# Substitutions in a minibinder against a head-to-tail stopper

The target is a head-to-tail stopper, a protein of the junction between a bacteriophage's head and tail. Its site combines a helix near the N terminus with neighbouring strands, offering aliphatic and aromatic side chains alongside charged ones. All structures and outcomes described here are computed, not measured.

Target sequence, which may be one domain of the protein: MSDQRSRVLAGVTRALAEVGEDLTVSRTVTTPNPSNPTLPGVTETTVHSCRGYVYPLEKWDPSTMTRNTVTMVIMDTKSFDPPFVPERGDVVTDGRGREYRLLDRQNPRLLGDDMAFIHPTGAA

Starting minibinder, 67 residues: RKIRAYIIAAEVYEDEDDDEDYDYHVIIGSKGASEFRQMKANETKTVTVDGQTYTVSIDDDNNVTLR

Predicted starting complex, target first:
């Protein structure tokens, strides 16, 4: 059981090391001015590097009988520097400077542990 | 550098059969030059990486092959 999780994690790491790329994930938080909320707030951005891959995924929606293409990001869970768990709203930047805003996660799980971080994306 | 293929995920595809119909998500390539394909078992697709065309297939045992 635990050996299977380790094998899956190592497989994701190997695949992304060989064919993936270095990505950055940023999160921006704006805190209102506590003394006067009508004044500009303080904006803080944190940046984390990781190993990942951006790919187009075609999805068939049987309820609408349409085929949609969604840009997806897979990221190695152990590759984040500093350590980090991406969430909806974070922005991924690839090696060409293209930006992708993460939507709700679709992480594959085994025995309660995420094997990879996978998100659909939209326009940043 | 040698070109390799990796299955990175599989999604259940329900409109044909039971839970065992999968849409495999495959990366093909090497560092700095890769392609992505969605594939079912026993499906064959072509991919062009760095100007070279390869045939990618997945067998019933979830083994991916390049040719």
């Amino acid at each position: 059981m635990s050996d299977q999780r380790s094998r899956v994690l190592a497989g994701v790491t190997r695949a992304l090391a060989e064919v993936g790329e270095d990505l950055t994930v940023s999160r921006t938080v704006t805190t209102p001015n506590p003394s006067n909320p009508t004044l500009p707030g303080v904006t803080e951005t944190t940046v984390h590097s990781c190993r990942g891959y951006v790919y187009p995924l075609e999805k068939w929606d049987p309820s609408t009988m349409t085929r949609n293409t969604v840009t997806m990001v897979i990221m190695d869970t152990k590759s984040f520097d500093p350590p980090f768990v991406p969430e909806r709203g974070d922005v991924v930047t690839d090696g060409r400077g293209r930006e992708y805003r993460l939507l709700d996660r679709q992480n594959p799980r085994l025995l309660g542990d995420d094997m990879a971080f996978i998100h659909p994306t939209g326009a940043a | 550098r040698k070109i390799r293929a990796y299955i990175i995920a599989a999604e259940v595809y329900e409109d044909e059969d039971d839970d065992e119909d999968y849409d495999y998500h495959v990366i093909i390539g090497s560092k700095g030059a890769s392609e992505f394909r969605q594939m079912k078992a026993n499906e064959t697709k072509t991919v062009t990486v760095d100007g070279q065309t390869y045939t990618v297939s997945i067998d019933d045992d979830n083994n991916v092959t390049l040719r």

At the start, binder Y6 lies against the target helix, while binder I8, H25, I27 and F36 cover a patch that includes target Y53, Y55 and L57. Each mutant is made from the running best and compared with it.

## 1. A10L

A10L, in binder strand 1, comes out far ahead of the starting design in the prediction. Alanine has no lasting contact here, whereas leucine reaches target L110. The larger side chain probably buries nonpolar surface that a methyl group cannot. This mutant becomes the running best.

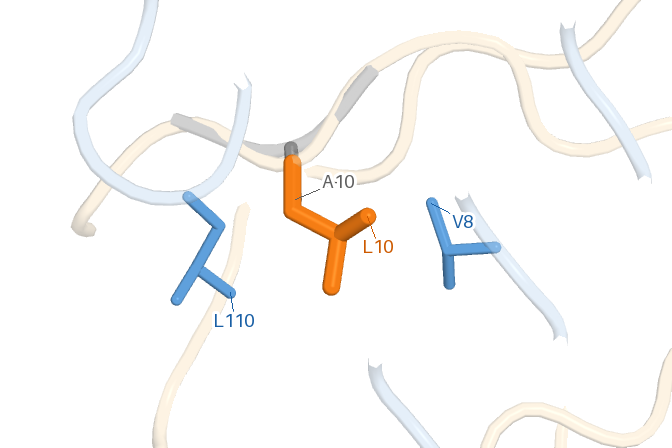
A10L near target V8 and L110, with the old binder laid onto the new pose, the old side chain gray, the new one orange and target residues blue. Only one of the repeated predictions is pictured each time, with dashes for its possible hydrogen bonds; the text counts only contacts that most of the models share.

## 2. I7M, I8N and Y22A

Combining I7M and I8N in strand 1 with Y22A in strand 2 puts the mutant far behind in the prediction, and it is dropped. In the running best, binder I7 touches target V8, binder I8 rests against target Y55 and I74, and binder Y22 has no stable partner. The mutant cannot be placed reliably. A polar amide at the nonpolar contact of position 8 is a plausible cause, but no substitution is isolated.

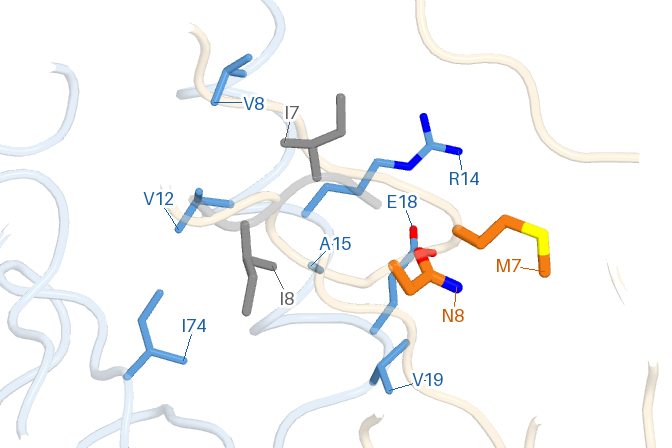
I8N and I7M laid onto the earlier design's pose, near target V8, V12, A15, V19 and I74.

## 3. E35D, F36Y and D61E

With E35D and F36Y in strand 3 and D61E in a loop, the mutant comes out behind and is not kept. Binder position 35 still only grazes target Y53, and position 61 keeps its backbone hydrogen bond to target R7. Binder F36 lies against target Y55, P56 and L57, but the tyrosine loses L57. That loss may outweigh a salt bridge gained between binder E11 and target K59, although the substitutions cannot be separated here.

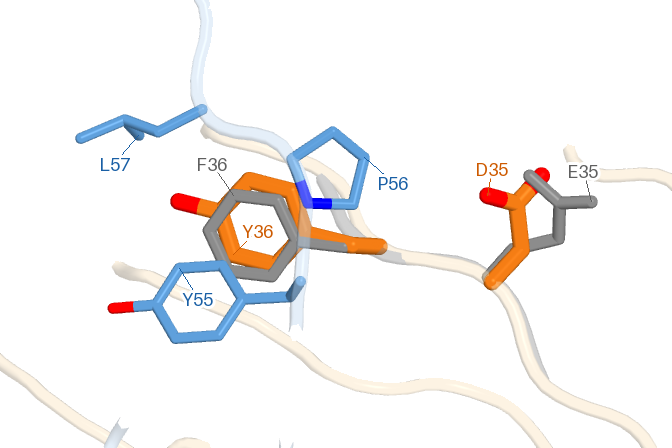
F36Y and E35D with target Y55, P56 and L57.

## 4. H25F

The prediction places H25F, in strand 2, far behind the running best. The histidine sits against target L57, and with phenylalanine no dependable pose emerges. A leucine neighbour might seem to invite a more hydrophobic ring, but the position may need histidine's smaller size or its polar nitrogens. H25 stays.

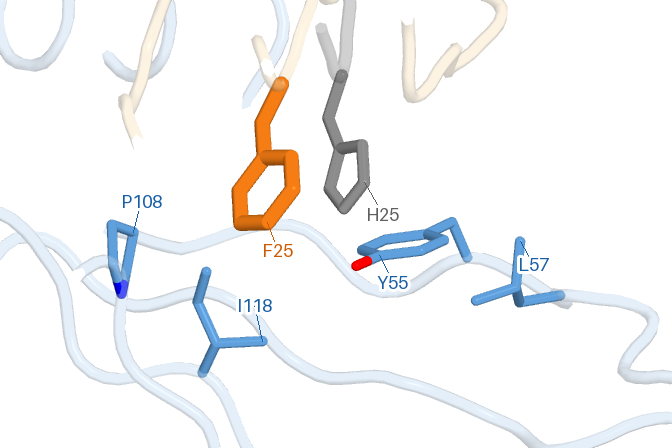
H25F with target Y55, L57, P108 and I118.

## 5. F36Y

On its own, F36Y falls far behind in the prediction and is discarded. The tyrosine keeps target Y55 and L57 but loses P56, and binder L10 parts from target L110. Both mutants with this tyrosine give up part of the surface that phenylalanine covers, suggesting that the hydroxyl changes how the ring seats. The contacts do not establish why mutant 3 suffers less.

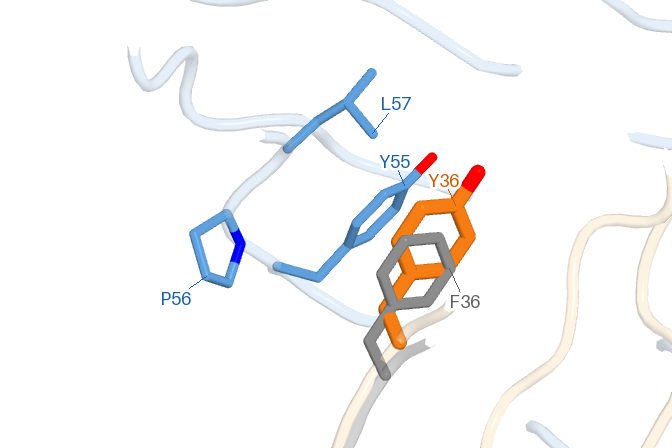
F36Y beside target Y55, P56 and L57.

## 6. F36L

F36L comes out far behind, leaving the running best unchanged. Where phenylalanine spans target Y55, P56 and L57, the leucine mutant has no well-defined placement. Leucine is nonpolar but smaller and branched, so hydrophobicity alone appears insufficient at this strand 3 position.

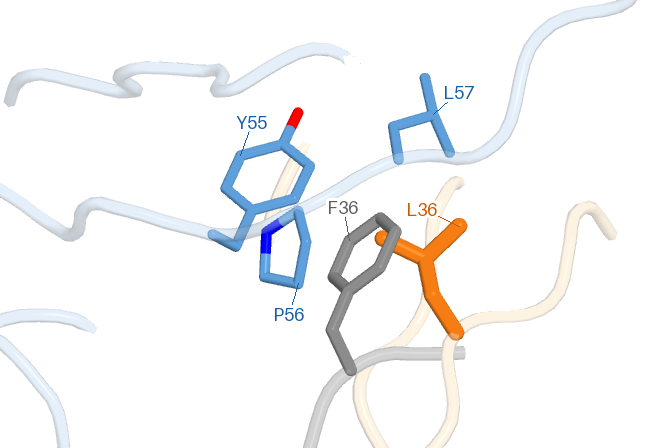
F36L beside target Y55, P56 and L57.

## 7. Y54F

Y54F, in binder strand 5, comes out ahead in the prediction and joins A10L in the running best. Neither ring makes a persistent contact with the target, so the interface does not explain the gain. Removing the hydroxyl might suit the binder's own fold.

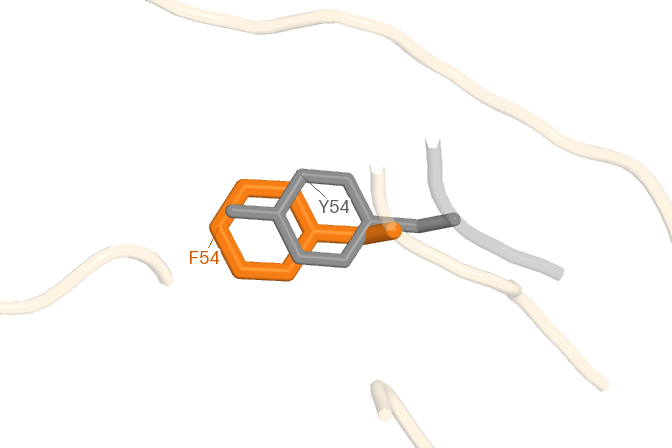
Y54F in the binder, with no target residue close enough to be drawn.

## 8. F36V

The substitution F36V leaves the mutant far behind in the prediction, and phenylalanine is retained. Valine touches target Y55 but no longer reaches P56 or L57. Binder H25 and Q38 also lose target L57, while binder Y6 exchanges target V19 for G11. These wider changes suggest that the phenyl ring helps position the rest of the interface.

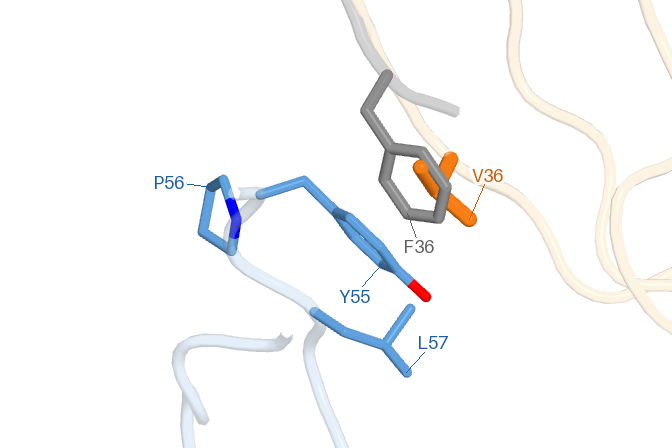
F36V beside target Y55, P56 and L57.

## 9. I27Y

I27Y, in strand 2, lands far behind the running best and is not adopted. The isoleucine bridges target V19 on the helix and target Y53 on a strand, whereas the mutant's pose is uncertain. A longer, rigid side chain with a polar tip probably fits poorly where these elements meet.

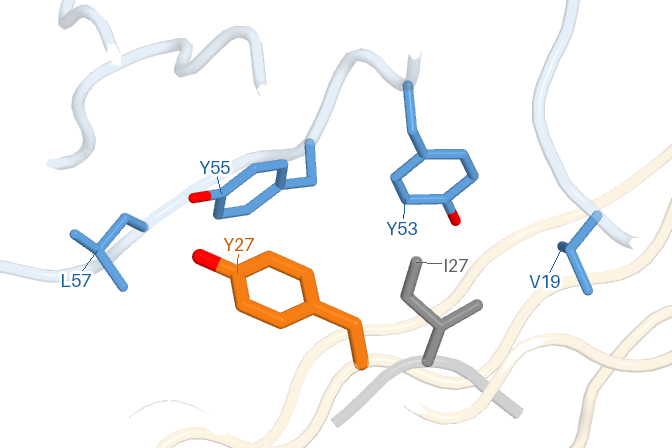
I27Y laid onto the earlier design's pose, with target V19, Y53, Y55 and L57.

## 10. S30D

In the prediction, S30D in strand 2 comes out far behind, so serine stays. Either residue only brushes target E18 and V19. Elsewhere, binder Y6 loses its hydrogen bond to target E18, and binder I7 and I8 lose target V8 and Y55, respectively. Repulsion between the new carboxylate and target E18 could be displacing strand 1.

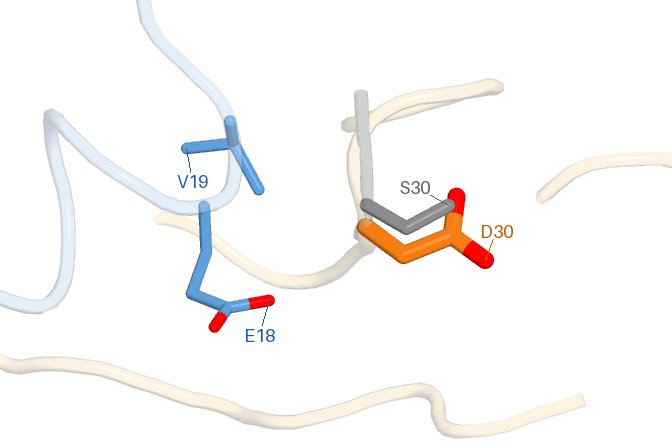
S30D near target E18 and V19.

## 11. Y6S, S34K and D61E

Together, Y6S, S34K and D61E put the mutant far behind, and none is carried forward. In the running best, binder Y6 covers target R14, A15 and V19 and hydrogen bonds to E18. Binder S34 hydrogen bonds to target Y53, and binder D61 has a backbone hydrogen bond to target R7. No trustworthy pose is found for the mutant. Removing the ring from the helix or crowding target Y53 with lysine could each contribute.

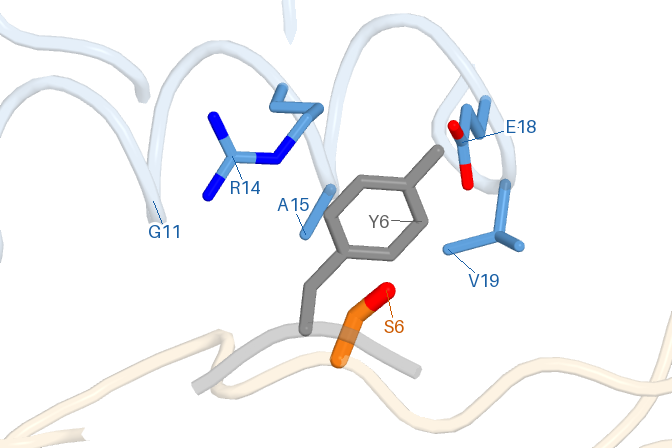
Y6S with target G11, R14, A15, E18 and V19.

## 12. A9N, D18G and K31E

The mutant carrying A9N in strand 1, D18G in strand 2 and K31E in a loop comes out ahead in the prediction. Binder A9 only skims target L111 and I118, whereas asparagine hydrogen bonds to target R5 and fits against L9 and I118. Binder E31 keeps the backbone hydrogen bond with target E18 and adds a salt bridge to target R51, despite the nearby like charge of target D22. Binder position 18 has no regular contact in either form.

Binder L10 also moves from target L110 to Q4 and R5, binder N62 gains target V8, and binder V12 leaves target R109. The new polar pairings and fuller contact with the helix may explain the gain, but the credit belongs to the set, which enters the running best.

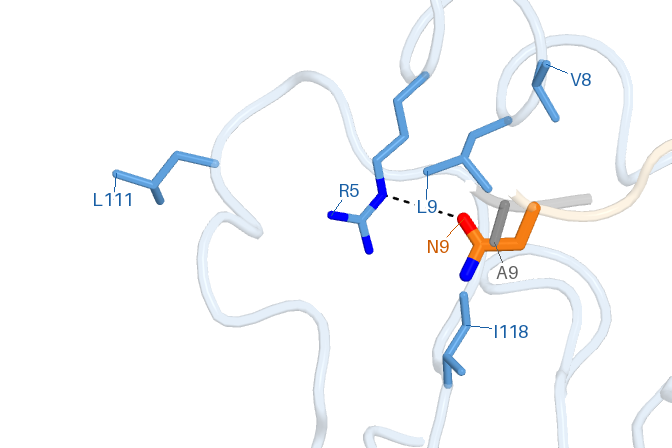
A9N with target R5, V8, L9, L111 and I118.

## 13. Y6E, L10D and N62D

Introducing Y6E, L10D and N62D leaves the mutant behind in the prediction, and it is set aside. Binder E6 forms a salt bridge with target R14 but gives up tyrosine's contacts with target E18 and V19. Binder D10 leaves target Q4, R5 and V8 for L110 and a salt bridge with R109. In the binder loop, D62 loses the hydrogen bond to the backbone of target Q4. Binder I7, N9 and Y22 also shed helix contacts, although binder E16 gains target W60. The new charge pairs apparently do not repay the lost packing along the helix.

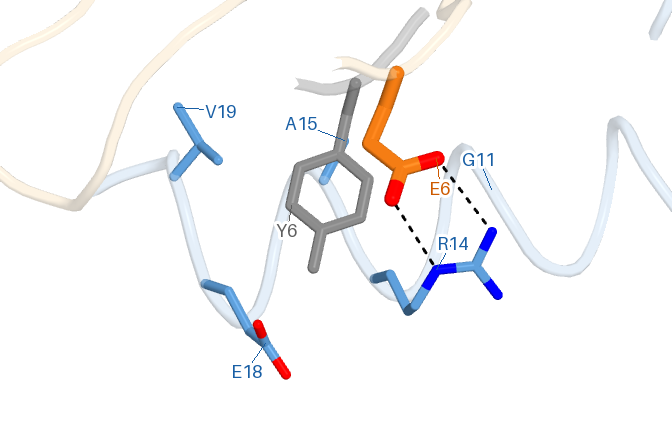
Y6E with target G11, R14, A15, E18 and V19.

## 14. E31I, S34F and F36M

E31I, S34F and F36M jointly come out far behind the running best, which stands. The mutant has no reliable position on the target. Isoleucine cannot form glutamate's salt bridge to target R51, phenylalanine lacks serine's hydroxyl beside target Y53, and methionine offers no flat ring to target Y55, P56 and L57. Any of these could be responsible.

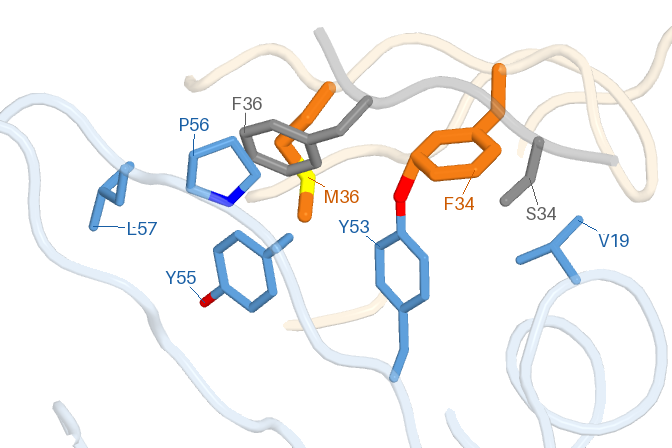
F36M and S34F with target V19, Y53, Y55, P56 and L57.

## 15. Y6F, S30R and Q52K

With Y6F, S30R and Q52K, the mutant comes out about level in the prediction and does not replace the running best. Binder F6 loses the hydrogen bond to target E18 but still covers target R14, A15, E18 and V19. Binder R30, like serine, scarcely meets target E18 and V19, and position 52 in strand 5 still has no stable partner. Binder N9 loses target L9, while binder E31 is no longer close to target D22. Unless these effects cancel, the ring at position 6 seems to matter more than its hydroxyl.

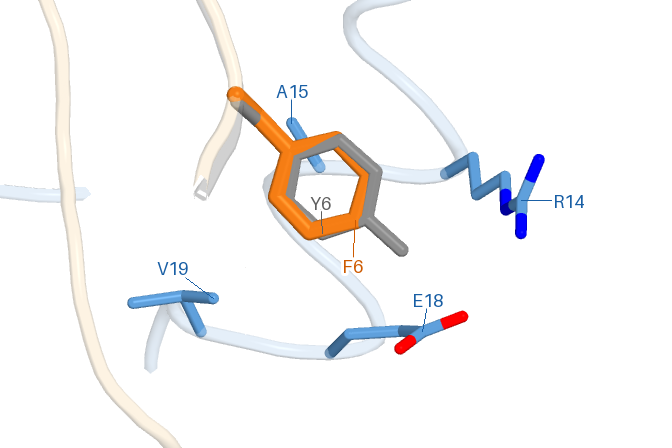
Y6F with target R14, A15, E18 and V19.

## 16. S30N, S34G and F36H

The prediction puts the combination of S30N, S34G and F36H behind, so it is not retained. Binder N30 remains at the margin of target E18 and V19, and binder G34 hydrogen bonds to target Y53 through its backbone. Binder H36 keeps target Y55 and P56 but trades L57 for Y53. Strand 1 contacts also shift: binder I8 moves from target I74 to Y53, binder N9 leaves target L9 and I118 to hydrogen bond with Y55, and binder E11 meets target L57. A smaller, more polar ring may encourage this rearrangement, as may the flexible glycine.

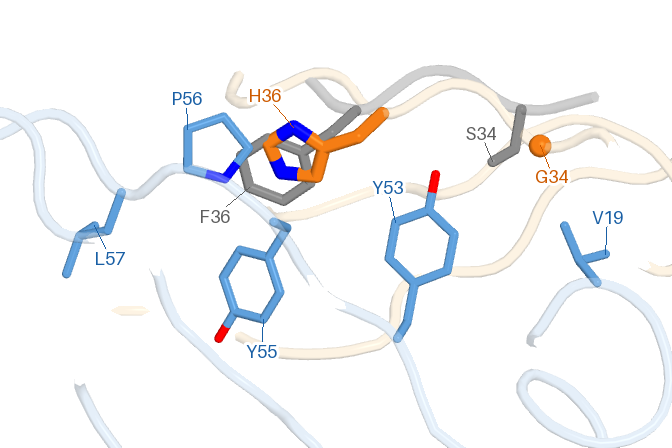
F36H and S34G with target V19, Y53, Y55, P56 and L57.

## The final design

The overall best is mutant 12, which carries A9N, A10L, D18G, K31E and Y54F. It comes out far ahead of the starting design in the prediction, with a confidently modelled interface.

Final sequence: RKIRAYIINLEVYEDEDGDEDYDYHVIIGSEGASEFRQMKANETKTVTVDGQTFTVSIDDDNNVTLR

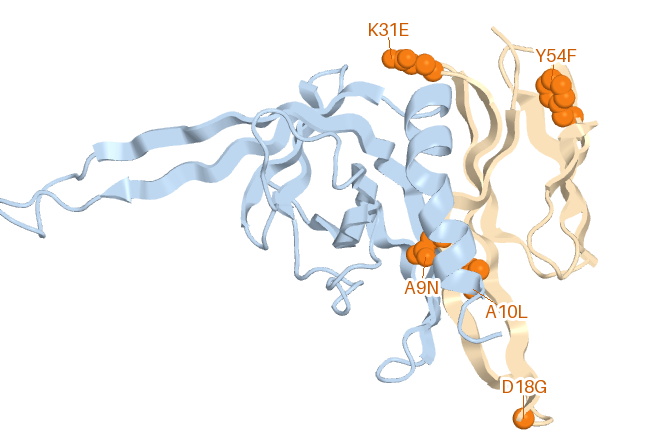
The final complex, with the target pale blue, the binder pale orange and side chains that differ from the start as orange spheres.

## What this target wants from a binder

The predictions favor a binder that covers the target's helix and strands together with closely fitted, mostly nonpolar side chains. Over target Y55, P56 and L57, they prefer phenylalanine at binder position 36, and every mutant that replaces it falls behind. Nearby they favor histidine at position 25 and isoleucine at 27 over larger rings. On evidence from combined substitutions only, position 8 suits a nonpolar residue and position 34 a small hydrogen-bonding one.

Along the helix, the predictions favor leucine at binder position 10 and, less certainly, an aromatic ring at 6. Binder N9 and E31, favored as part of a set, supply polar partners for target R5 and R51. Away from the interface, phenylalanine is preferred to tyrosine at binder position 54. The predictions argue against aspartate at position 30, beside target E18, and against trading packing along the helix for salt bridges.